# Tuning a nanobody against a bacterial thioredoxin

The starting design is a nanobody that sits against a Burkholderiales thioredoxin, using its three CDR loops and part of its framework.

Target sequence: MNPALDDPDLRALLRATLAATPAGGAVICLCAAWCGTCRAYEPGFRQAAAAHPALAFRWLDVEDDADALGDLDIETFPTLVIGGADGAVRFAGPVLPQPAQITRLLHSLGL

Starting nanobody: QVQLQESGGGSVQAGGSLKLSCAASGRTAHVYVFGWFRQAPGQDREFVATIYSSGFTDYADSVKGRFTISRDNAKNTGYLQMNSLKPEDTAVYYCAALVASYDNPRELPVYWGQGTQVTVSS

The two are predicted to dock like this:
């Protein structure tokens, strides 16, 4: 099931991302090296980043980037965490890897 | 193993309605996202609608207001209610889903149905 939007570890990850890269919001993809689906996801993620230069896009590997995740317990991949400049999480969960799907979701979330 | 089983396609006159179903069967633990795509002859496959497990939905502009995507999480089934059908809606409709299986619950591969034909006559 999707992580709760009020999870304090998700909020902390979002806020740390925006502190490092000030932006109108952030899109964070959580993946693992063993996850074959994650490699298929990456082109759509980069496409969305190119289309939204006002947002911070961050790709994290849960094993390689464990320090950034702290106690966050995400065990299903790929998982996106999306929020606005106010530091509030607006979405957490997977998105279809088809073209433009991340961009469509961002539009629906007001970003 | 997970399979998507589509149903509900067929032929209707313009202005008619059809309801498509997409049932995830086999070792399905949870369906995170259902999506519908369509492909008309000589055209690229195009997005129609998505629904997330939260209930959040998105639609292509060409179908907004006429099509409604829904889901029944207890049945692992997605639906596409298509109203006010036009000849330009004629296509093979494909269900896509991100599914956590009991055998591999930590990865979310995309699964595709085999497609169901929708034909709308003038």
């Amino acid at each position: 099931m999707n992580p709760a939007l009020d999870d304090p570890d998700l909020r902390a990850l979002l806020r740390a991302t925006l502190a490092a890269t000030p932006a109108g919001g952030a899109v964070i993809c959580l993946c693992a090296a063993w996850c074959g689906t994650c490699r298929a996801y990456e082109p759509g993620f980069r496409q969305a980043a190119a289309a939204h230069p006002a947002l911070a896009f961050r790709w994290l590997d849960v094993e390689d980037d464990a320090d950034a995740l702290g106690d966050l317990d995400i065990e299903t991949f790929p998982t996106l965490v999306i929020g606005g400049a106010d530091g509030a999480v607006r979405f957490a969960g997977p998105v279809l890897p088809q073209p433009a799907q991340i961009t469509r979701l961002l539009h629906s979330l007001g970003l | 193993q997970v399979q998507l089983q589509e149903s509900g396609g067929g032929s209707v006159q313009a202005g008619g309605s059809l309801k498509l179903s997409c049932a995830a069967s086999g070792r399905t633990a949870h369906v995170y996202v259902f999506g519908w795509f369509r492909q008309a002859p000589g055209q690229d496959r195009e997005f129609v609608a998505t629904i997330y497990s939260s209930g959040f939905t998105d639609y292509a502009d060409s179908v907004k207001g006429r099509f409604t995507i829904s889901r029944d999480n207890a049945k692992n089934t997605g639906y596409l209610q298509m109203n006010s059908l036009k000849p330009e809606d004629t296509a093979v409709y494909y269900c896509a889903a991100l599914v956590a299986s009991y055998d591999n619950p930590r990865e979310l591969p995309v699964y595709w149905g085999q497609g169901t034909q929708v034909t709308v006559s003038s």

Numbering is sequential along each chain, with no antibody scheme. CDR3 runs along the target's loops near Trp34 and Phe77, CDR2 rests on the helix carrying target Arg104, and CDR1 reaches the target's N-terminus and Pro94. Every structure and outcome here is computed, and nothing has been measured in a lab.

1. P109L replaces a CDR3 proline that only grazes target Thr37. What is the predicted consequence for binding? It is enhanced, and this becomes the best design so far. Leucine also just grazes Thr37, so local contacts don't explain the gain, though removing proline may let the loop settle differently.

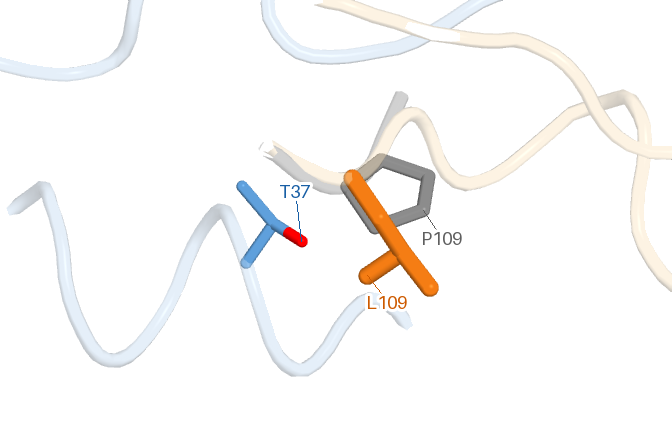
P109L beside target Thr37, with the old side chain in gray, the new one in orange and target residues in blue. Throughout, dashed lines are the polar contacts of just the one model drawn; the text follows the consensus of the predictions, so the two can differ.

2. S54H and L109N replace a CDR2 serine that brushes target Asn2 and the new leucine near target Thr37. What is their predicted impact? Negligible, most likely, and neither is kept. Histidine hydrogen-bonds to Asn2 and asparagine to Thr37, but such bonds may merely replace ones made with water.

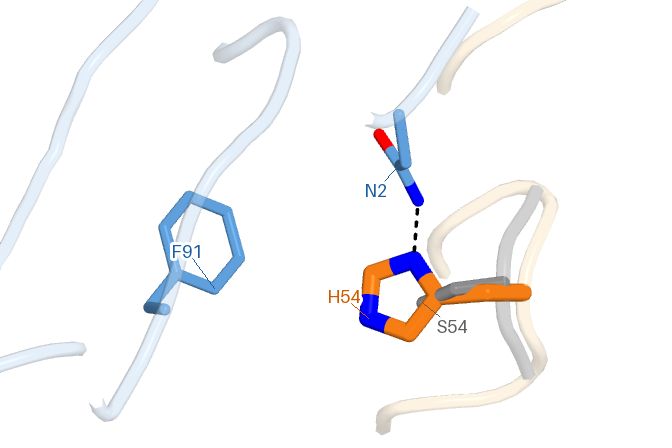
S54H with target Asn2 and Phe91.

3. L109E and V110E put two acids into CDR3, where leucine skims target Thr37 and valine rests on target Pro97. How does predicted affinity change? It rises, and both are carried forward. Binder Glu110 lies against target Leu96 and Pro97 and hydrogen-bonds to Gln98, while binder Glu109 still hardly meets Thr37. Position 110 looks the likelier contributor, though the substitutions arrive together.

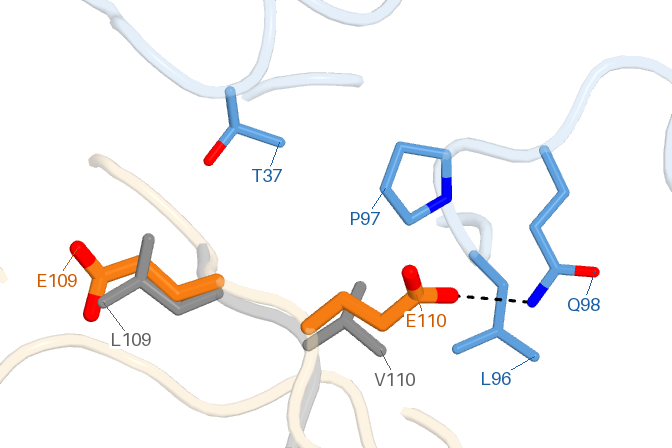
V110E and L109E with target Thr37, Leu96, Pro97 and Gln98.

4. F34Y and D103S alter CDR1 and CDR3 residues with no lasting target contact, while L108A trims a CDR3 leucine lying on target Thr76, Phe77 and Pro94. Where does this mutant stand? Ahead in the prediction, so all three are kept. Alanine retains the backbone bonds to target Thr37 and Phe77 and adds one to Thr76, and binder Tyr32 picks up target Glu75. A smaller side chain may let the loop nestle closer, but no substitution can take sole credit.

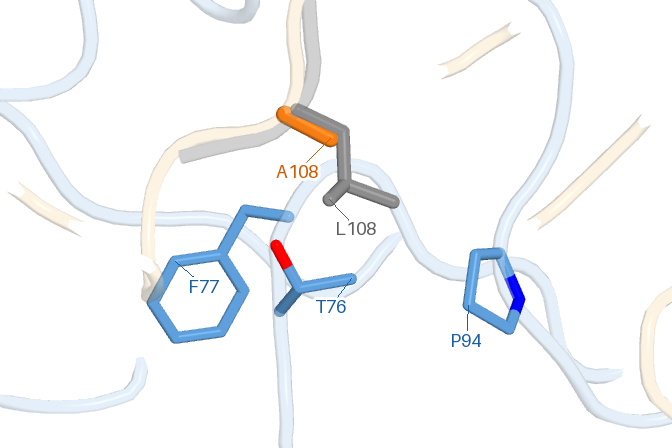
L108A with target Thr76, Phe77 and Pro94.

5. S53N replaces a CDR2 serine hydrogen-bonded to target Asn2, and A97L enlarges a CDR3 alanine at the fringe of target Leu96. What happens to predicted binding? It is reduced. Asparagine finds no stable partner and leucine gains no packing, so the lost hydrogen bond is a plausible cause.

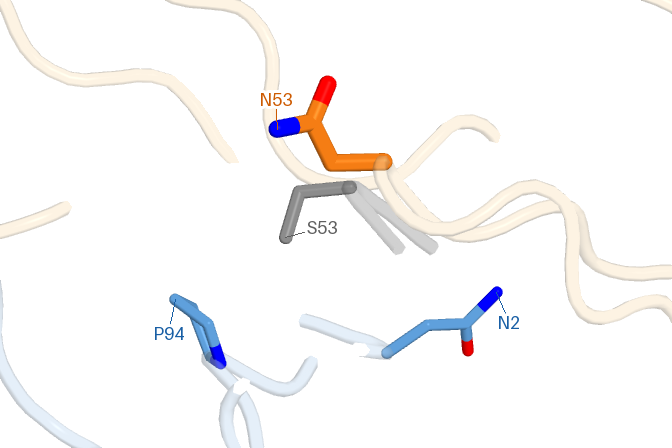
S53N with target Asn2 and Pro94.

6. Y59W changes a CDR2 tyrosine whose backbone bonds to target Arg104, and A108Q lengthens the alanine against target Thr76. How would you describe the impact? Negative, according to the prediction. Glutamine makes new hydrogen bonds to target Thr76 through Pro78, but tryptophan loses touch with Arg104, and binder Asp58 loses its salt bridge there. Those losses may outweigh the gains.

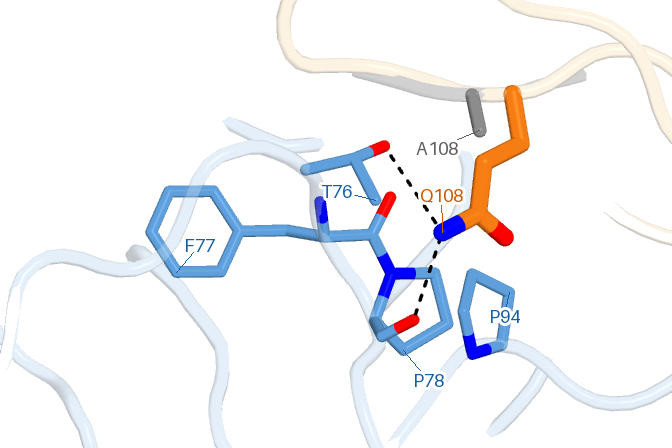
A108Q with target Thr76, Phe77, Pro78 and Pro94.

7. N104W, R106H and E110T all fall in CDR3. The asparagine rests on target Trp34, the arginine engages target Ile74, Thr76 and Phe77, and the glutamate spans target Leu96 to Gln98. What does predicted affinity do? It falls sharply. Tryptophan shifts to target Glu75, histidine keeps backbone pairing but loses the Ile74 bond, and threonine scarcely reaches the target. Any of these could contribute.

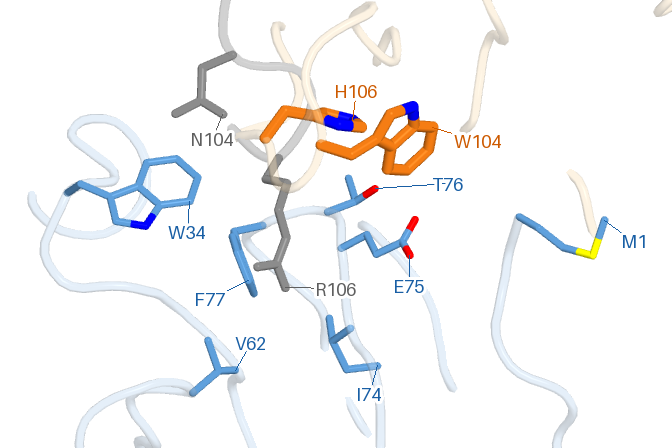
R106H and N104W with nearby target residues, including Trp34 and Ile74 through Phe77.

8. F56I replaces a CDR2 ring nestled among target Phe91, Leu105, Ser108 and Leu109. Where does it stand against the best design so far? Behind, in predicted binding. Isoleucine only brushes these residues, suggesting that this largely hydrophobic patch needs the reach and flat face of a ring.

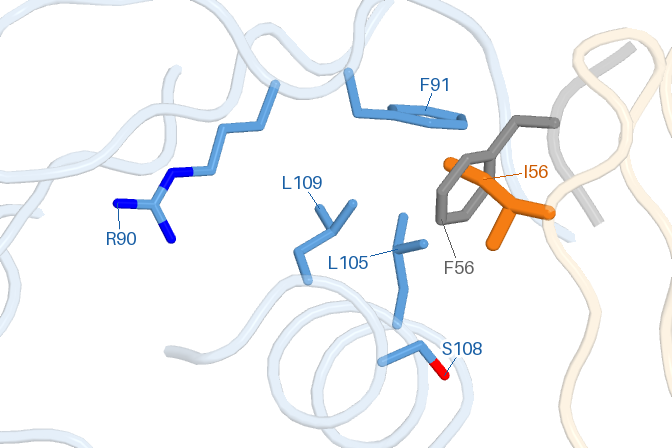
F56I with target Arg90, Phe91, Leu105, Ser108 and Leu109.

9. D58W replaces the CDR2 aspartate that forms a salt bridge with target Arg104. What is the expected consequence for binding? It is greatly reduced. Tryptophan lies against target Arg104 and Ser108 but offers no opposing charge, and binder Tyr59 loses its backbone bond to the arginine. Packing appears a poor substitute for the charge pair.

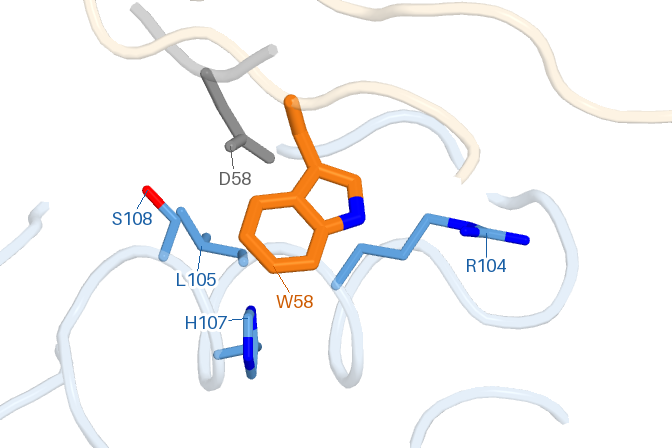
D58W with target Arg104, Leu105, His107 and Ser108.

10. T50H enlarges a CDR2 threonine just touching target Leu96 and Gln101. E107H replaces a CDR3 glutamate that sits on target Cys35 and bonds to the backbone of Gly36 and Thr37. What is their predicted impact? Strongly negative. The mutant cannot be placed on the target with confidence, so there are no reliable contacts to explain the drop.

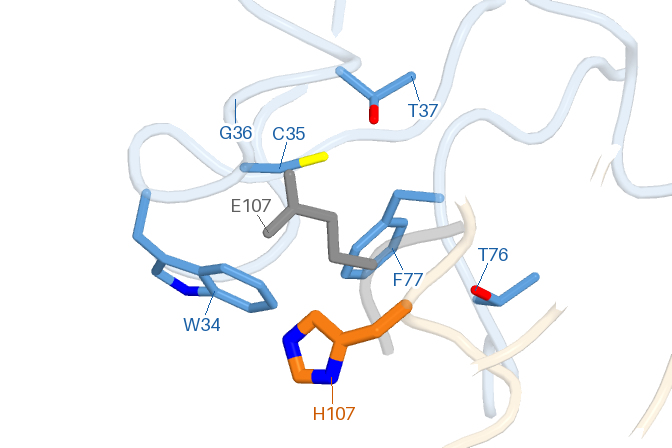
E107H laid onto the earlier design's pose, with target Trp34 through Thr37, Thr76 and Phe77.

11. T50E puts an acid in place of that same threonine near target Leu96 and Gln101. Which way does predicted affinity move? It falls. Glutamate forms a salt bridge with target Arg104, but binder Asp58 loses its own, and framework Phe37 and Phe47 come off target Leu96 and Gln101. The mutant seems to swap one charge pair for another while sacrificing packing.

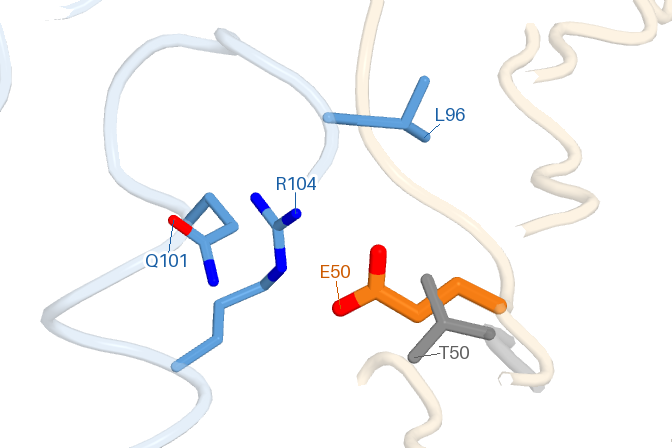
T50E with target Leu96, Gln101 and Arg104.

12. E110Y replaces the glutamate that lies on target Leu96 and Pro97 and bonds to Gln98. Where does this mutant rank? Far behind in the prediction. Tyrosine preserves all those contacts, so they don't explain the result. Lost charge or added bulk may matter, and binder Tyr32 and Glu107 each give up a hydrogen bond.

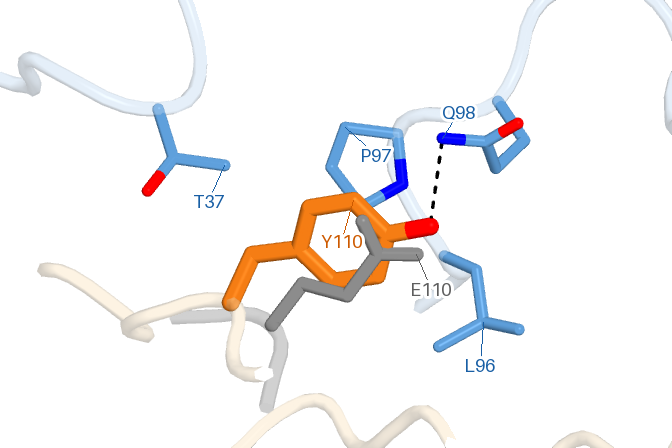
E110Y with target Thr37, Leu96, Pro97 and Gln98.

13. S54T changes a CDR2 serine with no consistent target contact, and E110V returns the glutamate beside target Gln98 to valine. What follows for predicted binding? It is reduced. Threonine reaches target Asn2, but valine touches only target Pro97. This fits the idea that glutamate helps, though the second substitution clouds the comparison.

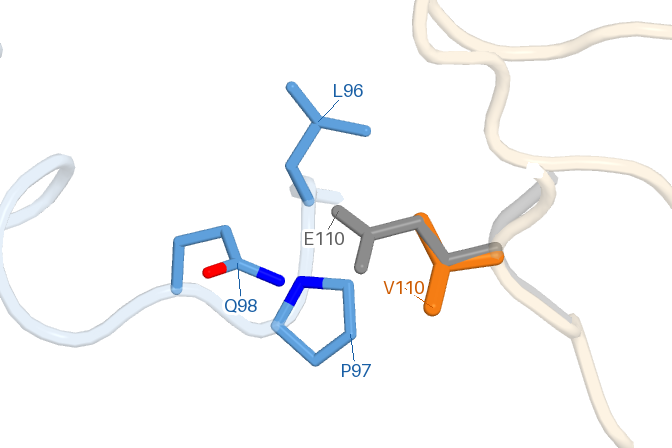
E110V with target Leu96, Pro97 and Gln98.

14. E110W sets a double ring where glutamate meets target Leu96, Pro97 and Gln98. What impact is expected? A strongly negative one. Tryptophan leans on Pro97 and Gln98 but loses the Leu96 contact and the hydrogen bond. Taken with tyrosine, this suggests the spot suits a flexible acid better than a bulky ring.

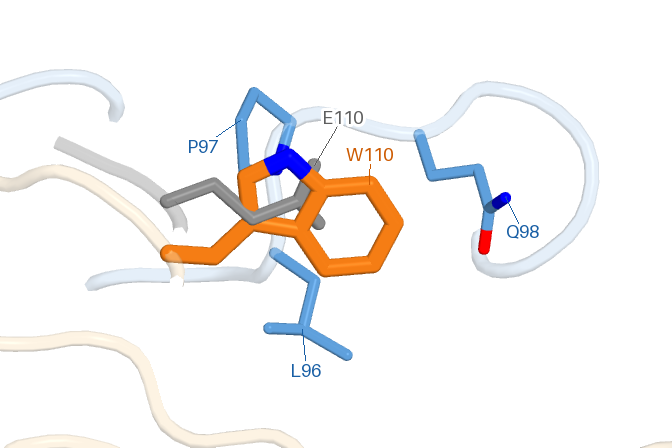
E110W with target Leu96, Pro97 and Gln98.

15. T50Y enlarges the threonine near target Leu96 and Gln101, and S53K replaces the serine bonded to target Asn2. How does predicted affinity respond? It drops steeply. Tyrosine takes over Leu96 and Gln101 from binder Phe37 and Phe47, while lysine finds no steady partner. As with glutamate, a longer residue at position 50 may crowd out the framework.

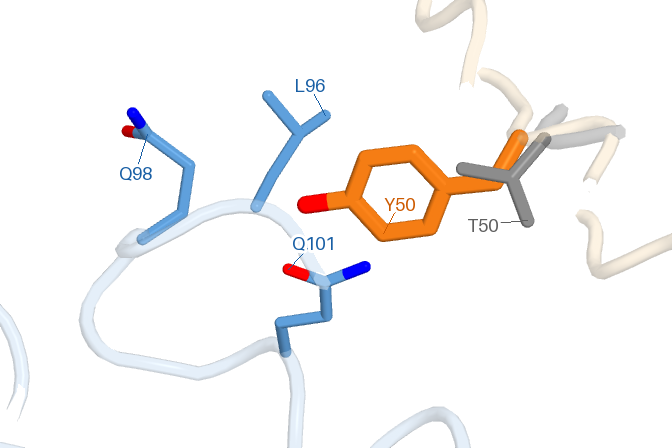
T50Y with target Leu96, Gln98 and Gln101.

16. S53W, D58F and A108L replace the serine bonded to target Asn2, the aspartate paired with target Arg104 and the alanine on target Thr76. Where does this mutant land? Far behind, as modelled. Tryptophan meets target Met1, phenylalanine meets target Leu105 and Ser108, and leucine regains target Phe77 and Pro94. However, each original residue's polar link to Asn2, Arg104 or Thr76 is gone, and the added packing apparently cannot compensate.

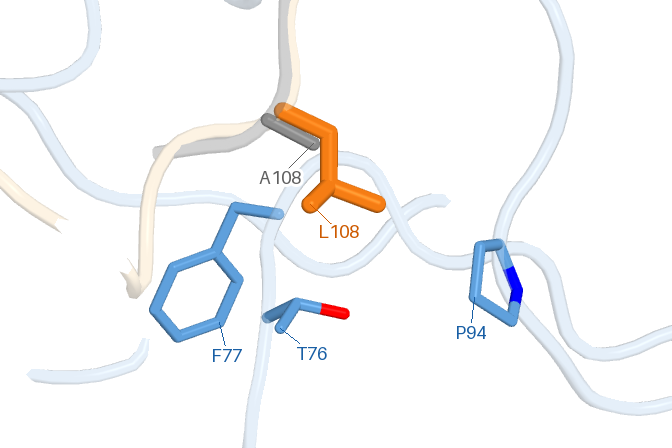
A108L with target Thr76, Phe77 and Pro94.

17. A108G removes the methyl group resting on target Thr76. What does that mean for predicted binding? It is essentially unaltered, and alanine stays. Glycine loses that packing but keeps the backbone bonds to target Thr37, Thr76 and Phe77, suggesting that the main chain does the work here.

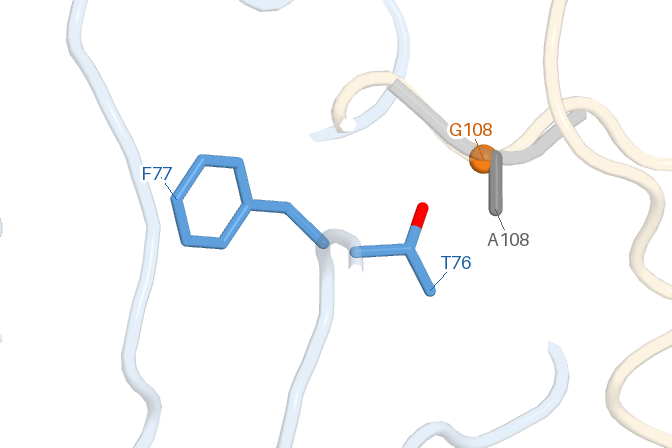
A108G with target Thr76 and Phe77.

18. F56L replaces the ring on the target's Phe91 patch, E107Q neutralizes the glutamate bonded to target Gly36 and Thr37, and E110D shortens the one reaching target Gln98. What is the predicted impact? Negative, most likely. Leucine keeps only Phe91, glutamine loses the Thr37 bond, and aspartate touches only target Pro97. Each conservative change sheds contacts, so the cost may be shared.

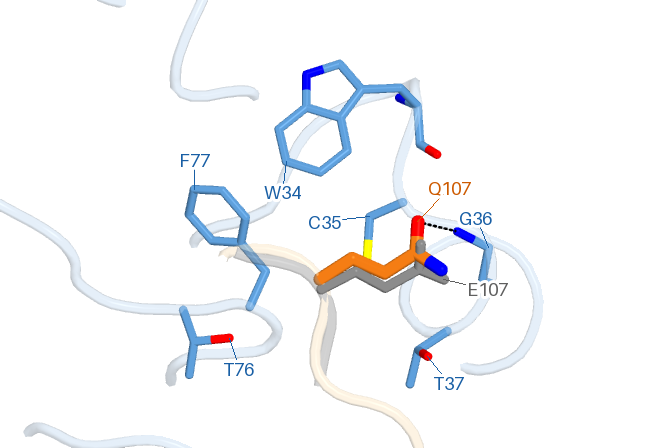
E107Q with target Trp34 through Thr37, Thr76 and Phe77.

The best design overall is mutant 4, which differs from the start by F34Y, D103S, L108A, P109E and V110E. Its interface is modelled with confidence, and its predicted binding is far better than the starting design's.

Final nanobody: QVQLQESGGGSVQAGGSLKLSCAASGRTAHVYVYGWFRQAPGQDREFVATIYSSGFTDYADSVKGRFTISRDNAKNTGYLQMNSLKPEDTAVYYCAALVASYSNPREAEEYWGQGTQVTVSS

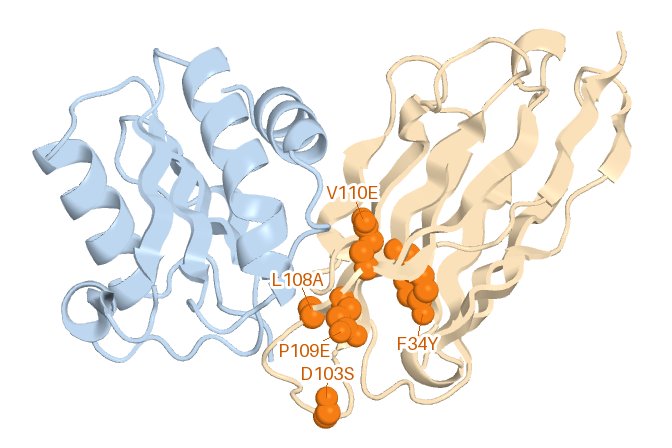
The final complex, with the target in pale blue, the binder in pale orange and side chains that differ from the start as orange spheres.

So what does this target want? Along its helix, the predictions favor an acid at binder position 58 to pair with target Arg104, and an aromatic ring at 56 to cover target Phe91, Leu105 and Leu109. A small residue at binder position 50 appears to leave room for framework Phe37 and Phe47. Binder Tyr32 and Tyr52 also supply aromatic packing, though neither was varied.

In CDR3, the predictions favor backbone pairing with target Phe77, alanine or glycine at binder position 108, and glutamate at 110 beside target Leu96 through Gln98. Binder Arg106 and Glu107, like Ser53 in CDR2, make hydrogen bonds that look worth preserving, although they were only changed in combination.

The predictions disfavor large rings at binder positions 58 and 110, longer side chains at 50, and smaller aliphatic ones at 56. A new contact that displaces an established one is generally a poor trade in these models.